The target is a diadenosine tetraphosphate hydrolase from Ignavibacteria, and the binder is a nanobody. The site combines hydrophobic strand residues with loops bearing polar, charged and aromatic side chains.

Target sequence: MSEYIFKDEIVFISNAFTIGQDWECPIPAFFILVPNRKIRTIDELTEEEASEYIFLVRKLRKGMKDILNIQDVYFFQNEDTKHNYHLWIFPRHSWMEPFGKEIKSVKPIMDYSIKEMMKENVLAEVRSCVQKMKLFMNNR

Starting nanobody: QVQLVESGGGLVRTGGSLRLSCAASGSISGPKIFKWYRQAPGLQREWIATILINGRVNYASSVEGRFTGSRENEETVYLYLNNLEPEDTAVYYCEVFVWLDLRTYWGQGTQVTVSS

Numbering runs sequentially along each chain, without an antibody scheme. The structures are models, and computation alone decides whether a replacement strengthens, weakens or maintains binding. Every replacement is in the nanobody, and each trial builds on the best design so far, the baseline.

## Trial 1: N58D, L100I, L102F

In CDR2, N58 hydrogen-bonds to target N15. In CDR3, L100 rests against target Y4, K7 and W23, while L102 touches target W23, V34, H83 and H86 and makes a backbone hydrogen bond with N84. The variant ranks far worse. It has no reliably modelled binding mode, so the cause is unclear, though adding charge at 58 or branching near the backbone at 100 could be disruptive.

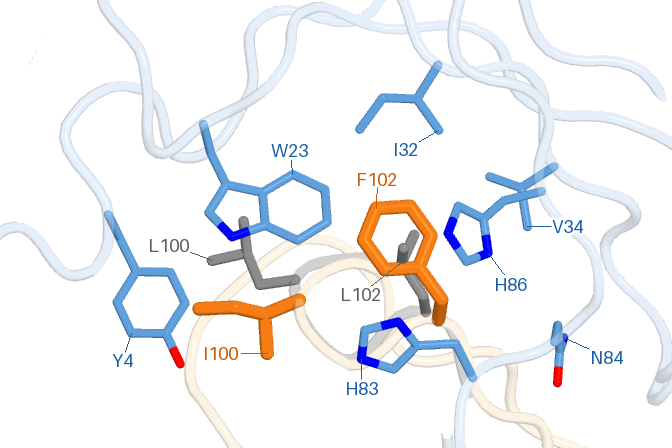
L102F and L100I are laid onto the baseline pose near target Y4, W23 and H86, with old side chains gray, new ones orange and target residues blue. Each close-up shows one of several predicted models, with close polar atoms joined by dashes; a bond that most other predictions lack is treated as absent in the text.

## Trial 2: P31S, I33F

Both positions are in CDR1, where P31 lies against target K7 and D8, and I33 grazes target I13, T18 and N36. Predicted affinity falls sharply, and the model cannot place the nanobody with confidence. Serine may loosen a loop that proline stiffens, or phenylalanine may crowd the interface.

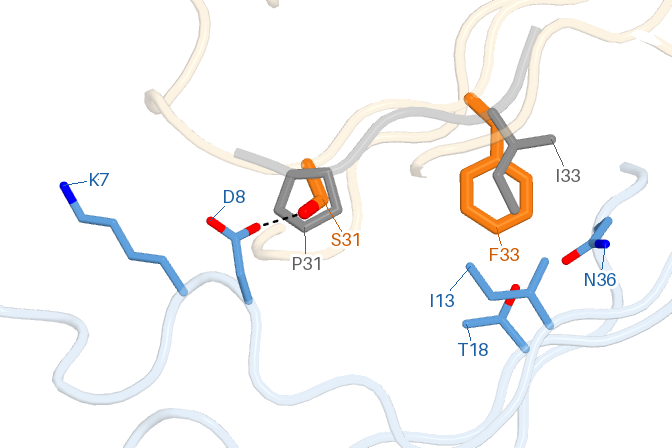
I33F and P31S are shown with target K7, D8, I13, T18 and N36.

## Trial 3: L100T, L102R

These baseline leucines both touch target W23, with L100 also reaching Y4 and K7, and L102 reaching V34, H83 and H86. The pair is computed to be strongly unfavorable. R102 keeps the leucine's partners, but T100 retains only target K7. Lost aromatic contacts and a charge placed in a largely hydrophobic patch are both plausible costs.

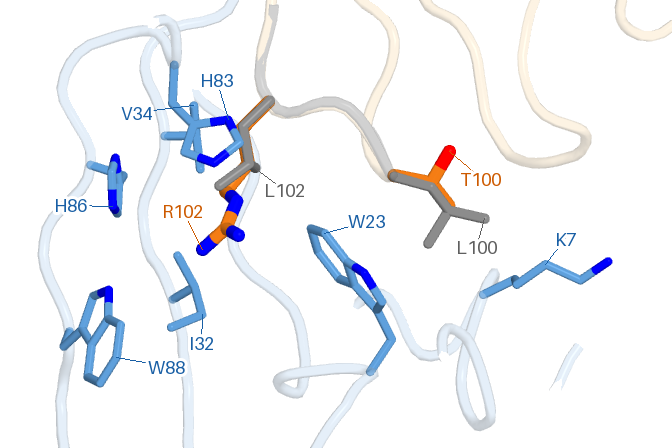
L102R and L100T appear among target K7, W23, V34, H83 and H86.

## Trial 4: L102H, T104Q

L102 occupies the patch around target V34. Further along CDR3, T104 touches target R37 and K38 and hydrogen-bonds to N84 and the N36 backbone. Predicted affinity is much lower, and no dependable pose emerges. Histidine may be too polar for that patch, or glutamine too long for threonine's place.

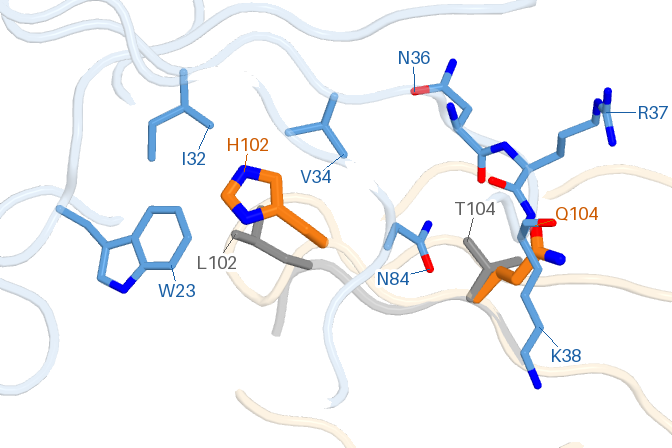
L102H and T104Q are laid onto the baseline pose beside target V34, N36, K38 and N84.

## Trial 5: N54D, L100R, L102F

N54, in CDR2, has no consistent target partner, while L100 and L102 flank target W23. Predicted affinity is essentially unchanged, and the starting design remains the baseline.

D54 also lacks a partner. R100 keeps target Y4 and W23 and forms a salt bridge with E9, while F102 adds target I32 to the leucine's contacts. The gains may be offset elsewhere, but the contacts do not show how. Since F102 is tolerated here, it is unlikely to explain trial 1 alone.

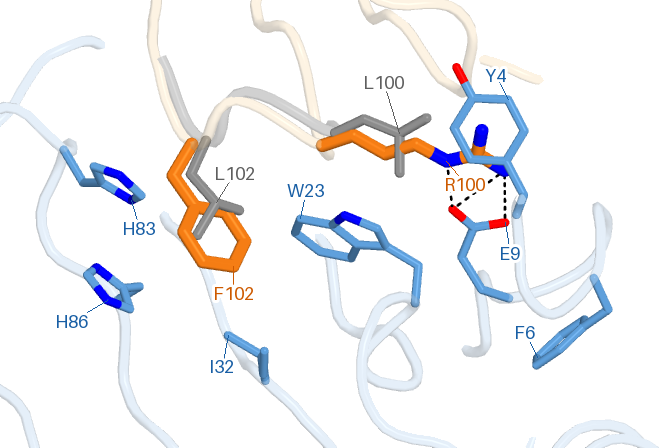
L102F and L100R are shown with target Y4, E9, W23, I32 and H86.

## Trial 6: L100I, L102G

L100 covers target Y4, K7 and W23, and L102 sits against target V34, H83 and H86. This design ranks far below the baseline and yields no trustworthy complex. Glycine removes a hydrophobic side chain altogether, a likely cost. Both variants with I100 lose their pose, so that replacement is suspect too.

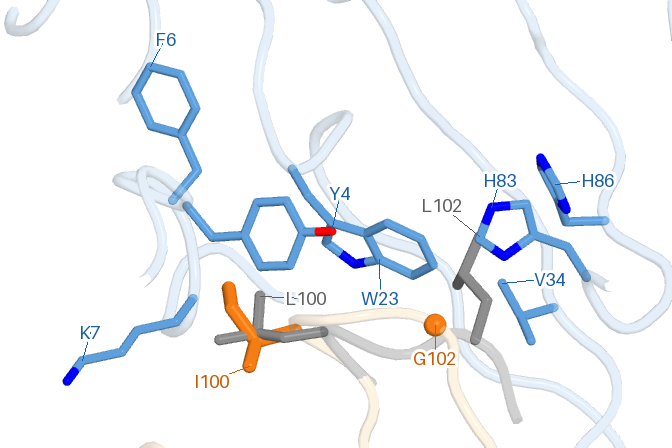
L102G and L100I appear with target Y4, K7, W23, V34 and H86.

## Trial 7: K35R, L100R, R103L

K35, by CDR1, hydrogen-bonds to the target N15 backbone, and L100 touches target Y4, K7 and W23. R103, in CDR3, lies against target H83 and the similarly charged K82. Predicted affinity rises, and all three replacements enter the baseline.

R35 now touches target N36 and R37, bonding to the N36 backbone. R100 pairs with target E9 and hydrogen-bonds to the F6 backbone. L103 keeps target K82 and H83, presumably without the electrostatic repulsion. R100 also appears in the neutral trial 5, so its companions probably matter.

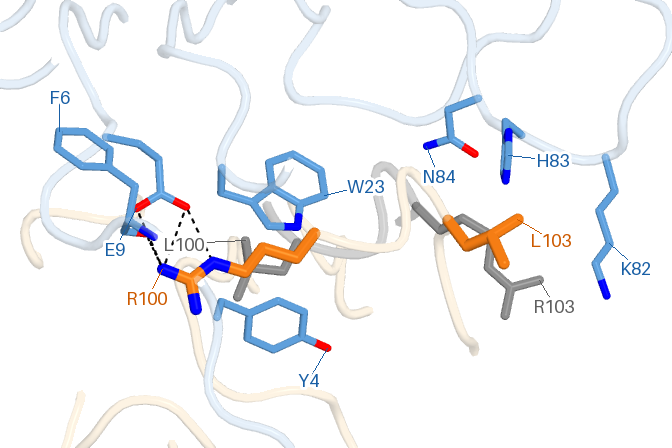
L100R and R103L are shown with target F6, E9, W23, K82 and H83.

## Trial 8: R100G, L103G

R100 holds the salt bridge to target E9, and L103 leans on target K82 and H83. Removing both side chains is computed to be highly unfavorable. G100 makes backbone hydrogen bonds to target Y4 and W23, while G103 has no lasting contact. The lost charge pair, lost packing and a floppier CDR3 could all contribute.

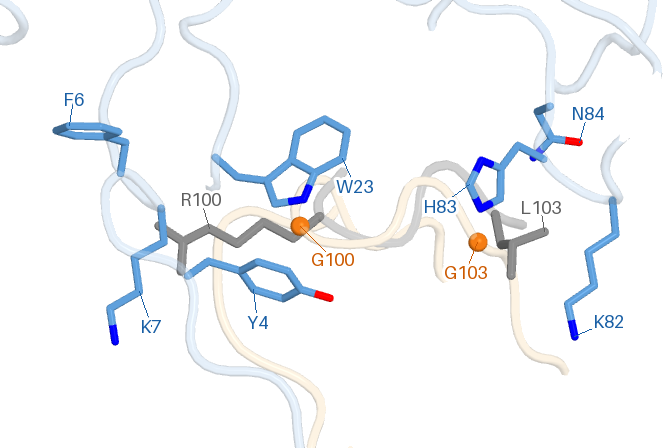
R100G and L103G appear near target Y4, W23, K82 and H83.

## Trial 9: D101E, T104S

In CDR3, D101 only brushes target H83, while T104 touches target K38 and hydrogen-bonds to N84. The design ranks better, so both replacements are carried forward.

E101 makes a backbone hydrogen bond to target H83, and S104 preserves the N84 bond. Nanobody R35 gains target K38, and L52 trades target I13 for N36. The loop may settle more comfortably, though neither replacement can be credited separately.

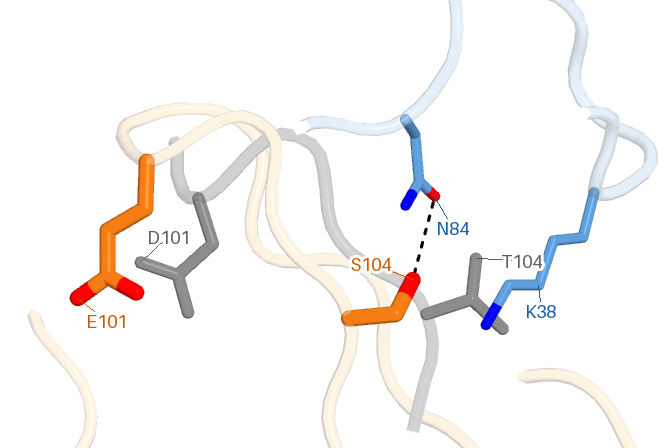
T104S and D101E are shown with target K38 and N84.

## Trial 10: P31Y, R56S

P31 now lies against target E9 and I10, and R56, in CDR2, hydrogen-bonds to target N15. Predicted affinity is lower. Y31 keeps both of proline's partners, but S56 makes no regular contact, and nanobody I53 and W99 lose target I10 and I32, respectively. Serine is probably too short to reach N15, and losing proline may again unsettle CDR1.

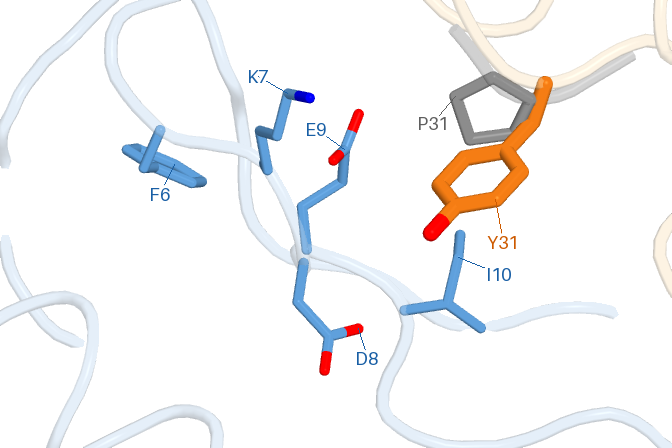
P31Y appears beside target K7, D8, E9 and I10.

## Trial 11: S29L, R100H

S29, in CDR1, has no stable contact, whereas R100 pairs with target E9 and lies against W23. The variant ranks worse. L29 merely skims target Y4. H100 touches target Y4 and W23, but offers E9 a hydrogen bond in place of the salt bridge, likely a weaker link from a mostly neutral ring. Nanobody P31 also loses target E9 and I10.

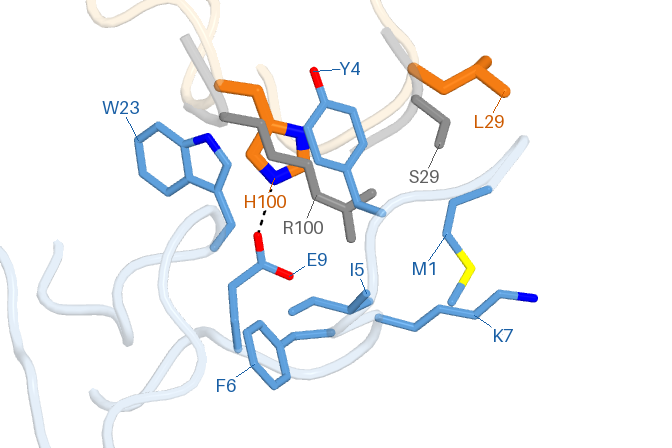
R100H and S29L are shown with target Y4, E9 and W23.

## Trial 12: F97L, L102F

In CDR3, F97 contacts target V34 and N84, while L102 touches target H83 and H86 and bonds to the N84 backbone. The pair is computed to be favorable and joins the baseline.

L97 makes only glancing contacts, while F102 keeps the leucine's interactions and adds target I32 and V34. In effect, an aromatic ring moves from 97 to 102. The smaller L97 may make room for it, which could explain why trial 5 shows no gain, although those designs differ elsewhere too.

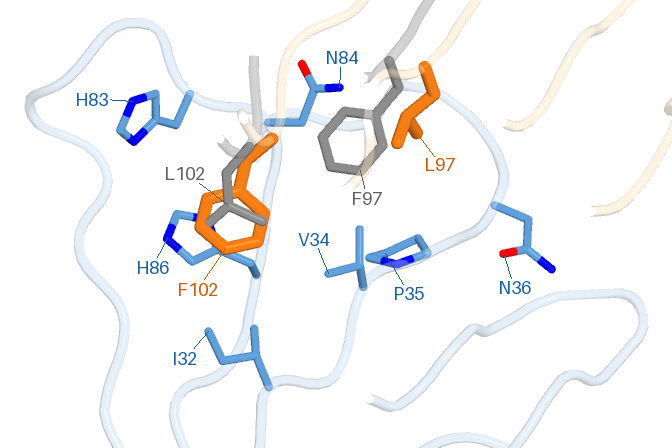
L102F and F97L appear among target I32, V34, H83, N84 and H86.

## Trial 13: N58R, R100W, S104Q

N58 hydrogen-bonds to target N15, R100 pairs with target E9, and S104 touches target K38 and bonds to N84. Predicted affinity falls steeply. R58 and W100 still touch target N15 and W23, respectively, but the hydrogen bond and salt bridge are gone, and nanobody P31 loses target E9 and I10. Q104 keeps serine's contacts, making the lost polar links the more visible explanation.

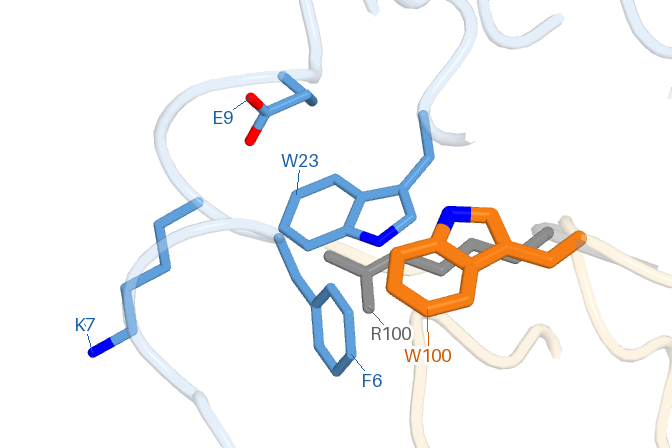
R100W is shown with target F6, K7, E9 and W23.

## Trial 14: R100K, S104G

R100 engages target E9 and W23, and S104 engages target K38 and N84. The result ranks far worse. Although still positive, K100 retains only target W23, and G104 scarcely reaches target N84. Nanobody P31 again loses its partners. Lysine may lack the reach and forked tip that suit arginine to E9, while glycine has no hydroxyl to offer N84.

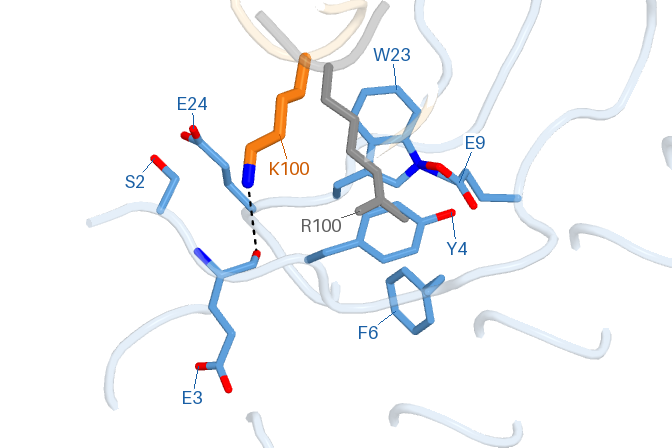
R100K appears with target Y4, F6, E9 and W23.

## Trial 15: E101R, L103E, S104D

E101 now only grazes target H83, L103 rests on target K82 and H83, and S104 meets target K38 and N84. The combination is computed to be unfavorable.

R101 stays peripheral and D104 keeps serine's contacts. E103 loses target K82 despite their opposite charges. Nanobody E95 gains a salt bridge with target K38, but L52 loses target I13 and N58 its bond to N15. The new charges may not repay the lost packing and the cost of shedding water.

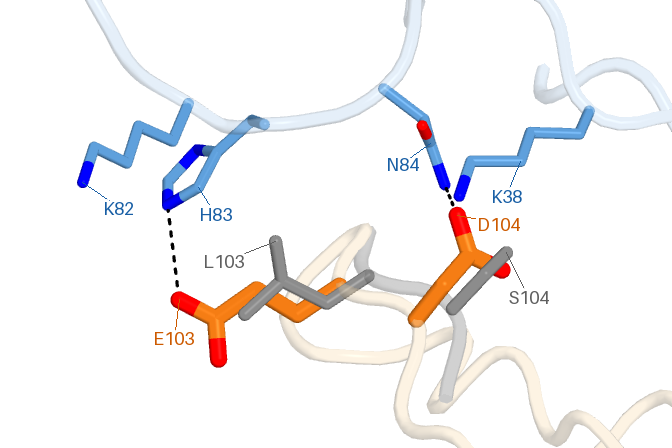
S104D and L103E are shown with target K38, K82, H83 and N84.

## Trial 16: N58Y, L103H

N58 bonds to target N15, and L103 lies against target K82 and H83. Predicted affinity is far lower, with no credible docking arrangement to inspect. Tyrosine may be too bulky beside N15, or histidine a poor substitute for leucine's nonpolar surface.

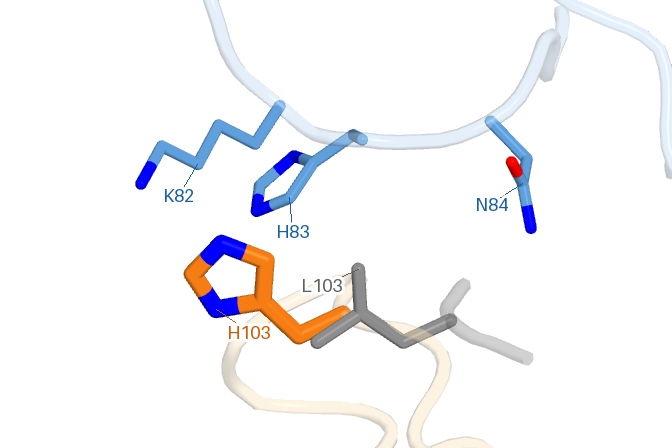
L103H appears beside target K82, H83 and N84.

## Trial 17: R100S, F102L, S104D

R100 pairs with target E9, F102 covers target I32, V34, H83 and H86, and S104 meets target K38 and N84. Predicted affinity falls. S100 only brushes target W23, and L102 trades target H83 for W23. D104 keeps the N84 bond and forms a salt bridge with target K38, apparently too little to offset losing the E9 pair and the aromatic ring.

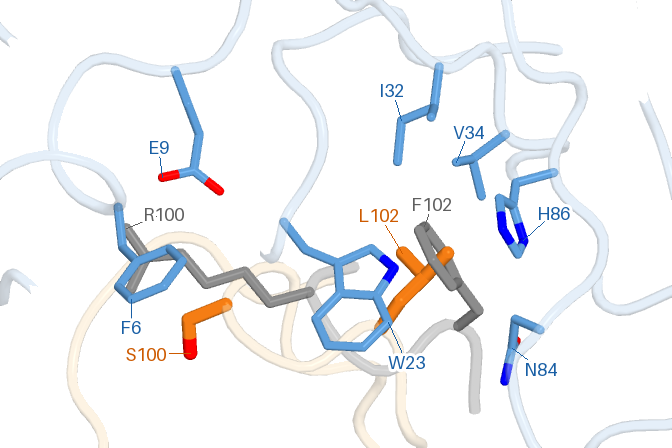
F102L and R100S are shown with target E9, W23, I32, V34 and H86.

## What the target wants

The best design comes from trial 12 and carries K35R, F97L, L100R, D101E, L102F, R103L and T104S. It ranks far better than the start, with a confidently modelled interface.

Final nanobody: QVQLVESGGGLVRTGGSLRLSCAASGSISGPKIFRWYRQAPGLQREWIATILINGRVNYASSVEGRFTGSRENEETVYLYLNNLEPEDTAVYYCEVLVWREFLSYWGQGTQVTVSS

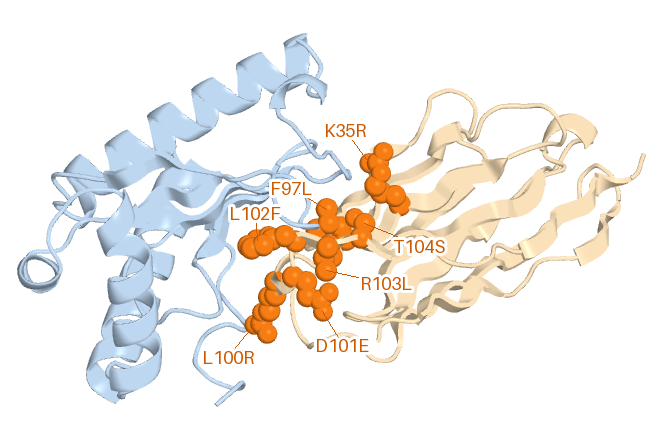
The final complex shows the target in pale blue, the nanobody in pale orange and the side chains that differ from the start as orange spheres.

The predictions favor a hydrophobic CDR3 core with polar links around it, though every trial combines replacements, so individual preferences are inferences. Nanobody W99, never replaced, covers target I10, T18, G20, I32 and V34. Beside it, phenylalanine at 102, accompanied by leucine at 97, suits target I32, V34, H83 and H86. Position 100 favors arginine for target E9 and W23, 103 favors leucine against target K82 and H83, and 104 favors a small hydroxyl side chain for target N84.

Outside CDR3, the favored design has P31 against target E9 and I10, R35 against target R37, L52 and I53 on target I13, and R56 and N58 bonding to target N15.

The predictions argue against glycine at the CDR3 contact positions, polar side chains at 102, glutamine or aspartate at 104, and replacing P31, N58 or R100, even when lysine preserves the last one's charge.